# Side-chain substitutions in a nanobody designed against UlaD

The target was 3-keto-L-gulonate-6-phosphate decarboxylase (UlaD) from *Escherichia coli*.

Target sequence: MSLPMLQVALDNQTMDSAYETTRLIAEEVDIIEVGTILCVGEGVRAVRDLKALYPHKIVLADAKIADAGKILSRMCFEANADWVTVICCADINTAKGALDVAKEFNGDVQIELTGYWTWEQAQQWRDAGIQQVVYHRSRDAQAAGVAWGEADITAIKRLSDMGFKVTVTGGLALEDLPLFKGIPIHVFIAGRSIRDAASPVEAARQFKRSIAELWG

Starting nanobody, numbered sequentially along the chain: EVQLVESGGGLVQPGRSLTLSCAASGFTGDPLFVGWYRQAPGKQRELVAAILRGLIFYADSVKGRFTISRDNAKNSIYLQMNSLRPEDTALYYCAIVLRPLTSSGGYRYYTYWGQGTQVTVSS

Computed backbone of the complex, before any changes:
């Protein structure tokens, strides 16, 4: 089983702010995410610039594509994104269109599971050839301060059993990682737990060490 | 054909200085990015310094000690390395990013690399 990768989300409004983060920790992570806020604030040039700076890292455009899947994904992939996101509420043909473009660029598509989705939709994504999903804790659970629970673990296991490579996100802290032991997690996304730490570099290294201990 | 040739590496004592040069040729237009990267034994390649459309970026580990510059007339990219430390020991690569026309009729950004020049900082 491959070790889970570590991803940092750049939810900055500007490139200057994003560079302050990447200067410190880009080399400590496997995946650099151009967050949705940064996509809106700087456009696909954020993807272009970060991939140019860090050509050896995976660069994900968290565009949350909802419509116009071929057009929007092409803009990201022409800027050298490795992966793009499609929001789970999008029509299946939007996801299929984005996946067709991704194949032209040797890239990939993730379905972002933000909001309502159904297991019937998940089967449609698998049938369409989608390989990756991003699992969030529900918005209500996060707002209420509810910790990761059995329902989350069960859903993540079921997605993995369907053949998806599952990314886990949503207020993830270092202490949460043992809850996922034994599940073939593809990616862990850490945000504030790394960026707001006293030493972001050491925080990222602690995540990598814990991942290696738990899945190694 | 795009070619990048690095020079100026060598063996130096801690605290000394080196200037790396990169001669770039085989293209037209202005590169989107120019930069220096390094790879130490057993480690992944990492960014050292870059010029991004007039903005200058440095990795935190070299800020204040290294200076990147370019001469557009000569298509040359320089890295002045001052106060060298043993942890600066690495193979140093010059890189540029261009947007050439692809064989399929579109445009895509490509990173082009030199062969590298070795810098060794040792007592």
């Amino acid at each position: 089983m491959s070790l889970p990768m570590l991803q940092v989300a750049l939810d900055n409004q500007t490139m200057d702010s994003a560079y302050e983060t990447t200067r410190l920790i880009a080399e400590e992570v496997d995946i650099i995410e151009v967050g949705t806020i940064l996509c809106v604030g700087e456009g696909v040039r954020a993807v272009r610039d970060l991939k140019a700076l860090y050509p050896h890292k995976i660069v994900l455009a968290d565009a949350k594509i909802a419509d116009a899947g071929k057009i929007l994904s092409r803009m990201c992939f022409e800027a050298n994104a490795d992966w793009v996101t499609v929001i789970c509420c999008a029509d299946i043909n939007t996801a299929k269109g984005a996946l067709d473009v991704a194949k032209e660029f040797n890239g990939d598509v993730q379905i972002e599971l933000t909001g309502y989705w159904t297991w019937e939709q998940a089967q449609q994504w698998r049938d369409a050839g989608i390989q990756q999903v991003v699992y969030h804790r529900s918005r209500d659970a996060q707002a209420a301060g509810v910790a990761w629970g059995e329902a989350d673990i069960t859903a993540i296991k079921r997605l993995s059993d369907m053949g998806f490579k599952v990314t886990v996100t949503g207020g993830l802290a270092l202490e949460d990682l043992p809850l996922f032991k034994g599940i073939p997690i593809h990616v862990f996304i850490a945000g504030r737990s790394i960026r707001d730490a006293a030493s972001p570099v050491e925080a990222a290294r602690q995540f990598k060490r814990s991942i290696a201990e738990l899945w190694g | 054909e795009v070619q990048l040739v690095e020079s100026g590496g060598g063996l130096v004592q801690p605290g000394r200085s080196l200037t790396l040069s990169c001669a770039a040729s085989g293209f037209t237009g202005d590169p989107l990015f120019v930069g220096w990267y390094r790879q130490a034994p057993g480690k992944q390649r990492e960014l050292v310094a870059a010029i991004l459309r007039g903005l200058i970026f440095y990795a935190d580990s070299v800020k204040g000690r290294f200076t990147i510059s370019r001469d557009n007339a000569k298509n040359s990219i320089y890295l002045q390395m001052n106060s060298l430390r043993p942890e600066d020991t690495a193979l140093y690569y010059c890189a540029i990013v261009l947007r050439p026309l692809t064989s399929s009729g579109g445009y895509r950004y490509y990173t082009y690399w030199g062969q590298g020049t070795q810098v060794t900082v040792s007592s």

All structures and binding effects described here were predicted by computation, and none was measured.

## CDR2 and the CDR3 tyrosines

The first variant carried R53G in CDR2. The starting design could not be placed reliably on the target, so no contacts could be assigned to its Arg53. After R53G, the nanobody likely bound far more tightly, and this variant became the parent, the design on which further substitutions were made. Gly53 itself made no lasting contact with the target, so direct contacts did not explain the gain. Removing a long, charged side chain may have cleared an obstruction, or glycine may have allowed the loop a more suitable turn.

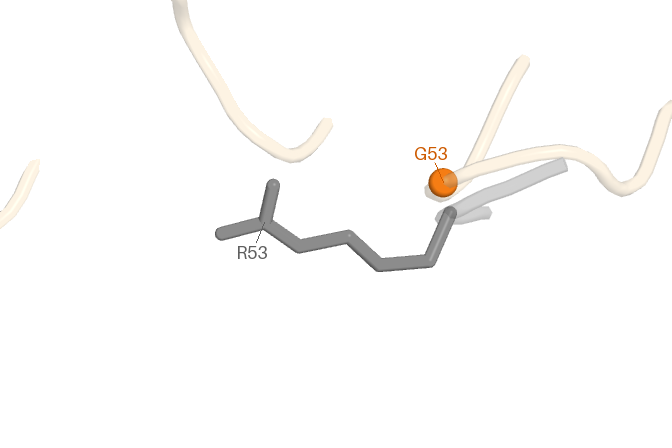
The R53G substitution, with the old side chain in gray and the new residue in orange; target residues, blue in other close-ups, are too distant to appear. Only one of the repeated predictions is pictured each time, with dashes for its possible hydrogen bonds; some don't hold up in repeat predictions, and the text doesn't count them.

The next variant combined L52R in CDR2 with Y109R and Y110Q in CDR3. In the parent, Leu52 rested against target Asp49 and Leu53. Tyr109 lay against target Arg48 and Ala79, while its backbone formed hydrogen bonds with Asn80 and the backbone of Glu78. Tyr110 only grazed Asn80. Against the parent, these substitutions were predicted to leave a far poorer binder, and they were discarded. No dependable binding pose remained. Arginine at 109 could have been repelled by target Arg48, and arginine at 52 could have spoiled a nonpolar contact, but the effects could not be separated.

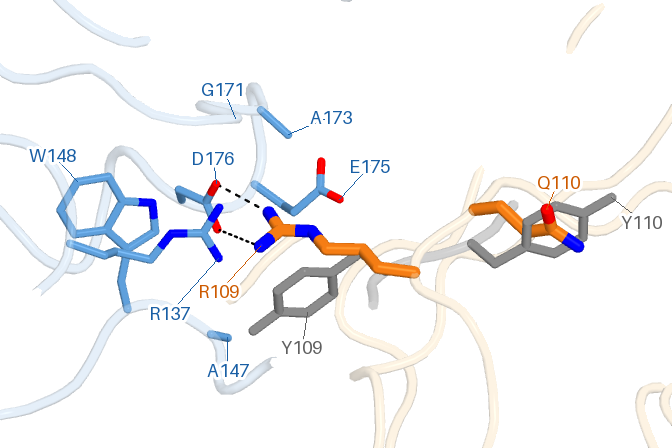
Y109R and Y110Q, with the parent superimposed on the variant's pose, near target residues including Arg137, Trp148, Glu175 and Asp176.

Y109Q alone then replaced the ring that lay against target Arg48 and Ala79. Introduced into the parent, it was a large setback for predicted binding and was not kept. Gln109 formed a hydrogen bond to the backbone of Arg48 but retained none of the tyrosine's interactions. Elsewhere, binder Tyr37 and Arg108 lost hydrogen bonds to target Ala52 and Asn80, respectively, and binder Leu52 parted from target Leu53. Binder Gln44 and Phe57 gained contacts with target Asp30 and Arg23, while binder Arg99 approached the like charge of Arg48. Such scattered changes suggested that the ring had helped to orient the whole nanobody.

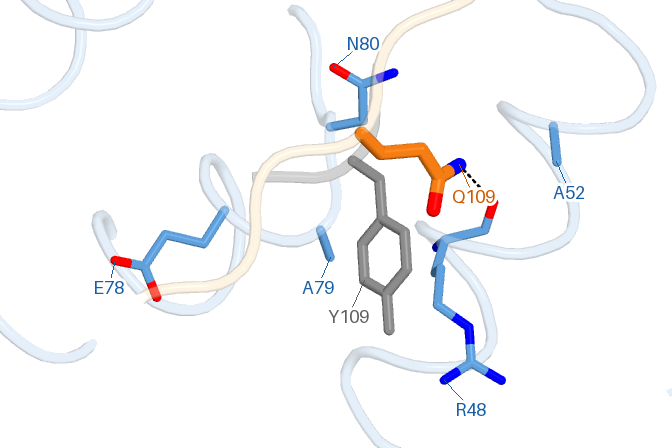
Y109Q beside target Arg48, Ala52, Glu78, Ala79 and Asn80.

## CDR1 and the patch at target Ala52 and Leu53

F33L altered a CDR1 phenylalanine that sat against target Ala52 and Leu53, both in a helix. The variant's predicted affinity was much higher than that of the parent, which it replaced. Leu33 touched the same residues, while binder Tyr109 gave up its contact with target Ala79 and its backbone hydrogen bond with Glu78. The contacts alone did not account for the gain. Possibly the smaller, branched leucine fitted this nonpolar patch more comfortably than a rigid ring.

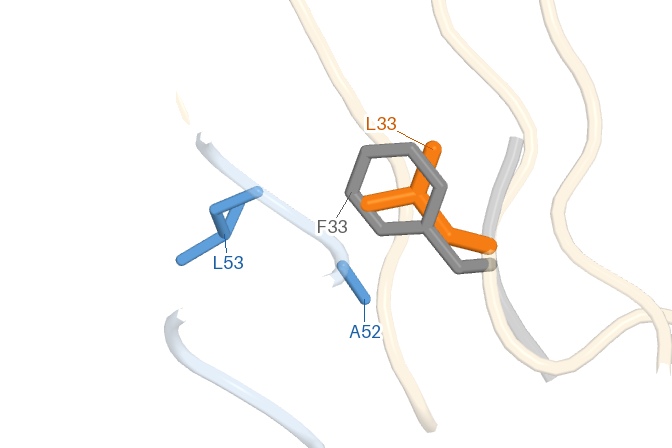
F33L beside target Ala52 and Leu53.

## CDR3 and the surface around target Asn80

F57W, R108S and Y109R were introduced together. Binder Phe57 had contacted target Tyr19 and Leu53. Arg108 had lain against target Phe105, forming hydrogen bonds to its backbone and to Asn80, and Tyr109 had rested on target Arg48 with a backbone hydrogen bond to Asn80. In terms of predicted binding, the variant was severely impaired, and the parent was retained. The nanobody could no longer be positioned with confidence. Both variants containing Y109R had now behaved this way, which cast suspicion on that substitution without isolating it.

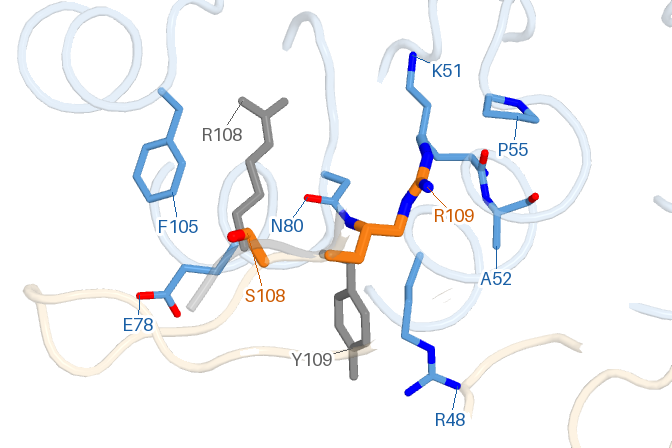
Y109R and R108S with target residues including Arg48, Lys51, Glu78, Asn80 and Phe105.

Y109N put a short amide in place of the ring resting on target Arg48. The sequence containing it was predicted to bind more loosely and was set aside. Asn109 kept the backbone hydrogen bond to Asn80, packed against that residue and bonded to the backbone of Arg48, but the packing against Arg48 was gone. Binder Arg108 again lost its hydrogen bond to Asn80. New contacts from binder Leu47, Leu55 and Asp60 to target Leu53, Tyr19 and Arg23, respectively, did not compensate. Together with Y109Q, this implied that Arg48 was better served by a broad aromatic surface than by an added hydrogen bond.

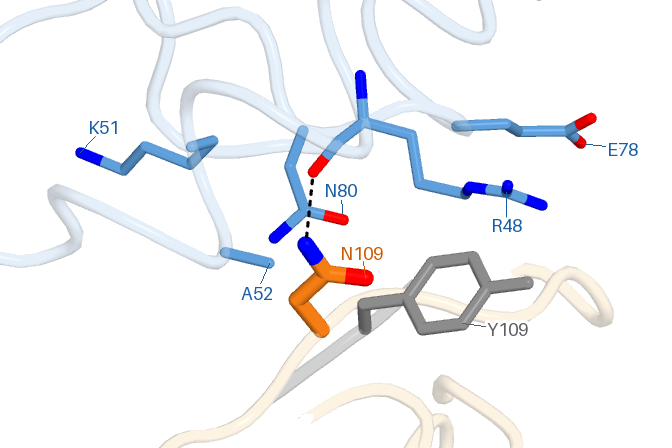
Y109N beside target Arg48, Lys51, Ala52, Glu78 and Asn80.

T102I changed a CDR3 threonine that had no persistent contact with the target. After this substitution, the nanobody likely bound much as before, and the parent stood. Ile102 also found no steady partner, so its added nonpolar surface presumably had nothing to cover.

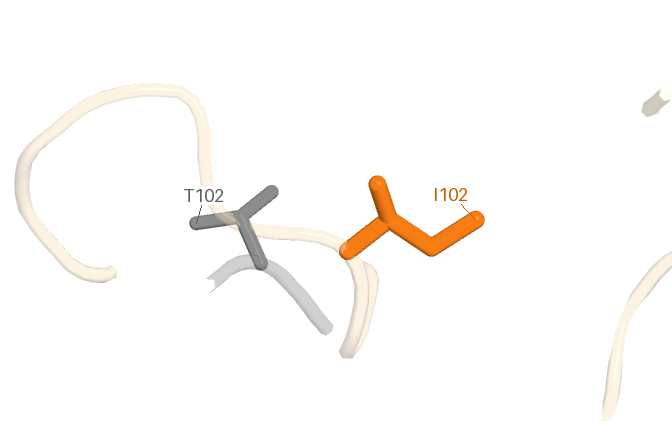
T102I, with no target residue near enough to be drawn.

R108G removed the side chain that lay against target Phe105 and bonded to its backbone and to Asn80. Relative to the parent, it was predicted to leave binding essentially unchanged, and it was not carried forward. Gly108 merely brushed target Glu78, but the neighbouring binder Tyr107 now packed against Glu78 and Phe105. Either the tyrosine made up for the loss, or the arginine had contributed less than its contacts suggested.

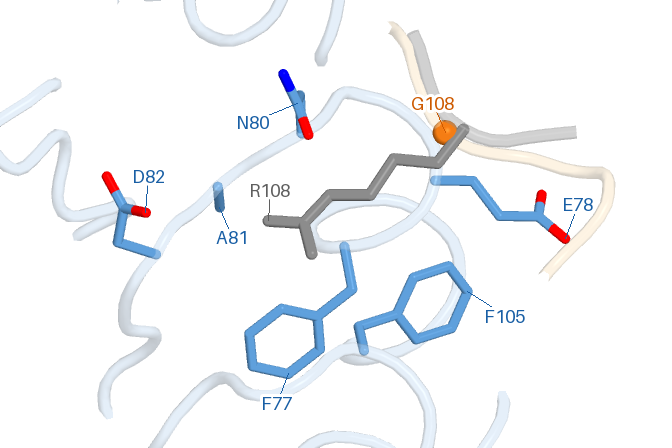
R108G among target Phe77, Glu78, Asn80, Ala81, Asp82 and Phe105.

## CDR2 and the helix bearing target Tyr19

F57L replaced the ring that spanned target Tyr19 and Leu53. Introduced into the parent, it was a neutral change for predicted binding and was not adopted. Leu57 reached both residues, while binder Leu55 settled against Tyr19 and binder Asp60 against target Arg23 and Leu24. A nonpolar side chain apparently sufficed at 57, whether aromatic or not.

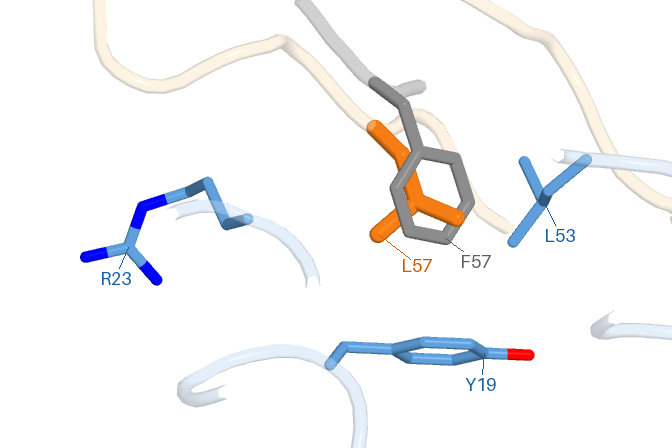
F57L beside target Tyr19, Arg23 and Leu53.

The following variant combined L55F, F57M and Y107S. In the parent, Leu55 only skimmed target Tyr19, Phe57 contacted Tyr19 and Leu53, and Tyr107 had no stable partner. The variant's computed affinity was slightly higher, and it became the new parent. Phe55 packed against Tyr19, Met57 reached target Arg23 as well as Tyr19 and Leu53, and Ser107 lightly touched target Glu78. A ring at 55 and a flexible methionine at 57 may have covered this helix more fully, although the small gain could not be assigned to any one substitution.

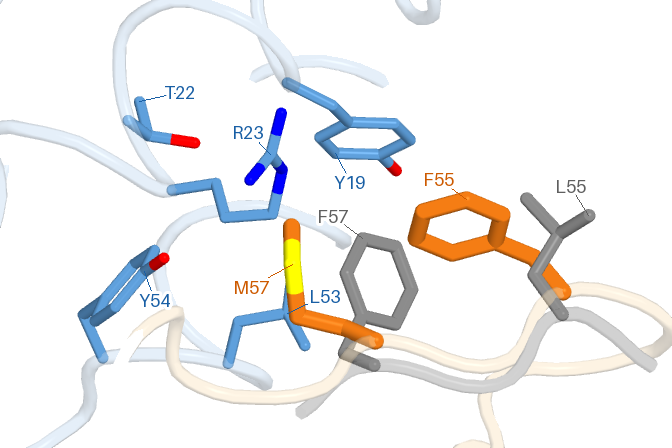
F57M and L55F beside target Tyr19, Thr22, Arg23, Leu53 and Tyr54.

## Positions along the CDR2 and CDR3 loops

P100V replaced a CDR3 proline that had no steady partner on the target. In its modelled binding, the variant was about unchanged, and the parent was kept. Val100 likewise stayed off the target, and a salt bridge between binder Asp60 and target Arg23 disappeared. Neither the rigidity of the proline nor that charge pair appeared essential.

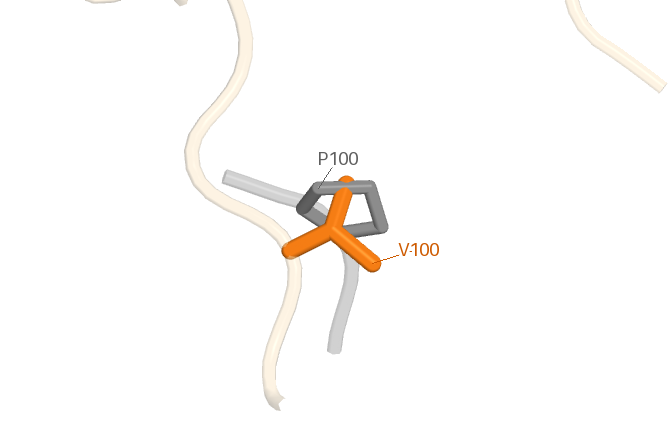
P100V, with no target residue within drawing distance.

G54S, T102I and S103P together altered three loop residues, none in sustained contact with the target. The sequence containing them was expected to bind about as tightly as the parent and was not retained. The new residues made no sustained contact either. The backbone of binder Tyr58 gained a hydrogen bond to target Arg23, while the Asp60 salt bridge was again lost. These positions probably tolerated change because they lay outside the contact surface.

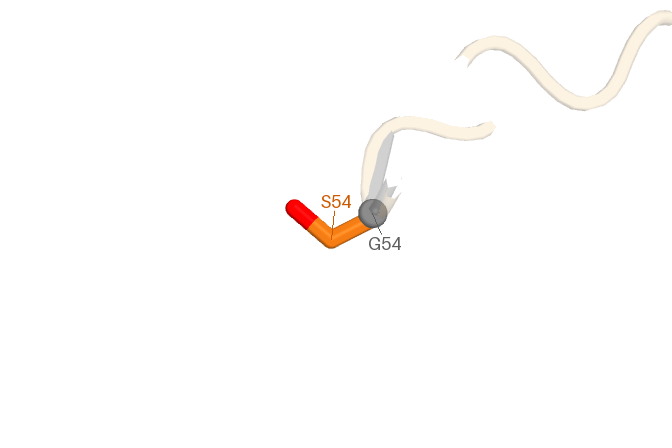
G54S, shown without target residues because none lies close enough.

S107Y restored the original tyrosine in place of a serine that just reached target Glu78. After this reversion, the nanobody likely bound as before, and Ser107 remained in the parent. Tyr107 made only glancing contact with Glu78 and Phe105. Y107S was therefore unlikely to have driven the earlier slight gain on its own.

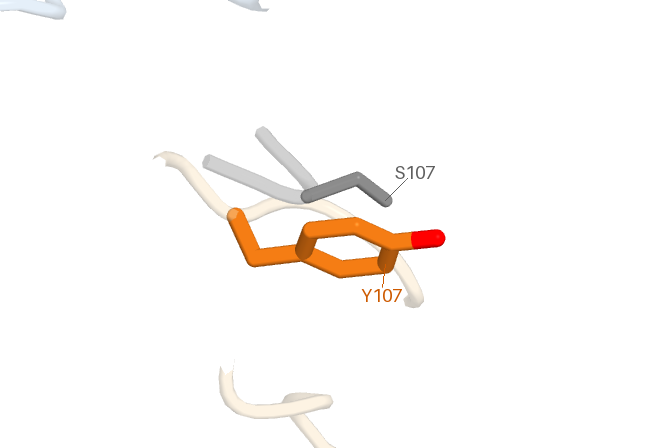
S107Y, with no target residue close enough to be shown.

T111I changed a CDR3 threonine resting on Pro55, in a loop of the target. Against the parent, it was predicted to give an equivalent binder, and it was not taken forward. Ile111 kept the Pro55 contact, as might be expected of another β-branched side chain. Binder Arg108 lost its hydrogen bond to the backbone of target Phe105, and binder Glu46 drew near the like charge of target Glu27. The threonine hydroxyl seemed dispensable, but extra hydrophobicity brought no evident benefit.

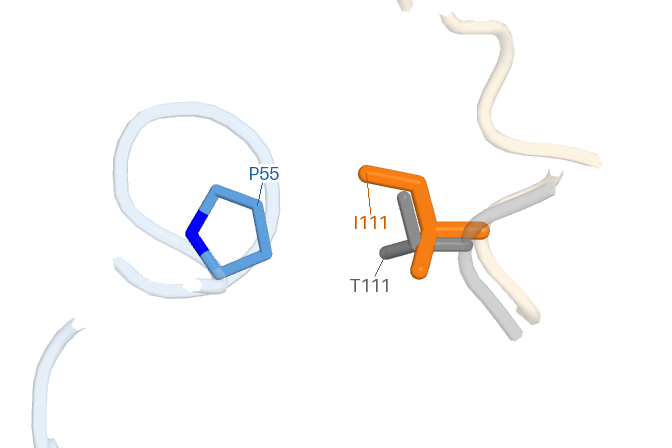
T111I beside target Pro55.

F55L returned leucine to the position where phenylalanine lay against target Tyr19. Introduced into the parent, it was neutral for computed binding, and Phe55 was kept. Leu55 also packed against Tyr19. Binder Gln44 gained packing against target His56 and a hydrogen bond to its backbone, while binder Glu46 again approached target Glu27. Since reverting either 55 or 107 made little difference, F57M was a plausible source of the earlier slight gain, but it was never tested alone.

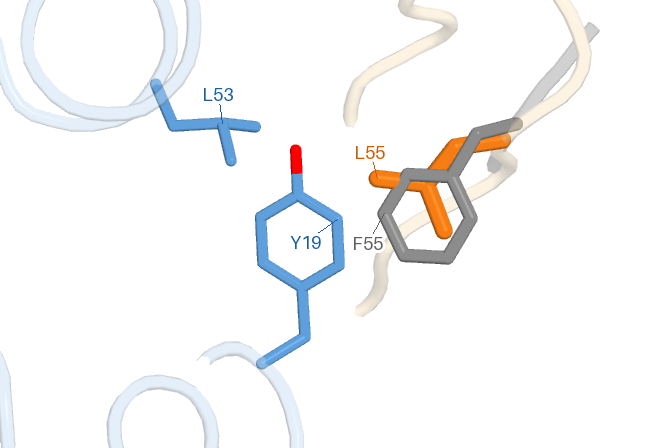
F55L beside target Tyr19 and Leu53.

## The interface as a whole

The best design carried F33L, R53G, L55F, F57M and Y107S. It had a confidently modelled interface and was predicted to bind far better than the starting nanobody.

Final sequence: EVQLVESGGGLVQPGRSLTLSCAASGFTGDPLLVGWYRQAPGKQRELVAAILGGFIMYADSVKGRFTISRDNAKNSIYLQMNSLRPEDTALYYCAIVLRPLTSSGGSRYYTYWGQGTQVTVSS

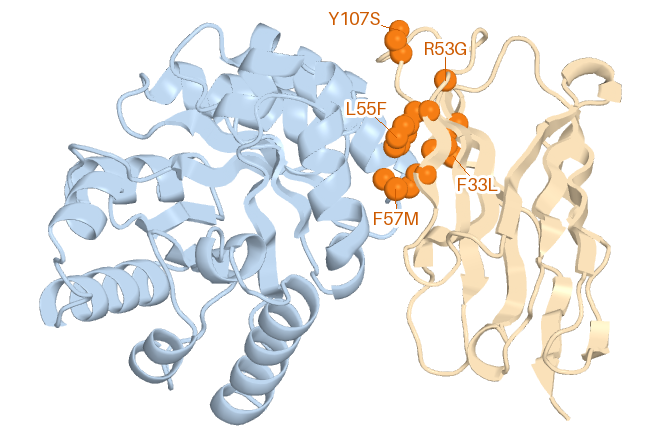
The final complex, with the target in pale blue, the nanobody in pale orange and the side chains that differ from the start as orange spheres.

The predictions favored a binder that covered target Ala52 and Leu53 with aliphatic side chains, here Leu32, Leu33, Leu52 and Val97. Of these, only position 33 was varied alone, and leucine was strongly preferred there to phenylalanine. Framework residues extended the modelled interface: Tyr37 formed hydrogen bonds to the backbone of the same patch, the backbones of Arg45 and Leu47 bonded to target His56 and Glu27, and Trp113 rested on target Pro55. None of these was tested by substitution.

Around this centre, the predictions favored tyrosine at binder position 109, against target Arg48 and Asn80, and glycine over arginine at 53. Near target Tyr19 they accepted several nonpolar side chains: leucine or phenylalanine at 55, and phenylalanine, leucine or methionine at 57, with at most a slight preference for methionine. Threonine and isoleucine served about equally at 111, and the substitutions tried at 54, 100, 102, 103 and 107 mattered little, as did glycine at 108.

The choices to avoid, on these predictions, were arginine at 53, phenylalanine at 33 and an amide side chain in place of the ring at 109. Arginine at 109 or 52 was also suspect, although each appeared only alongside other substitutions.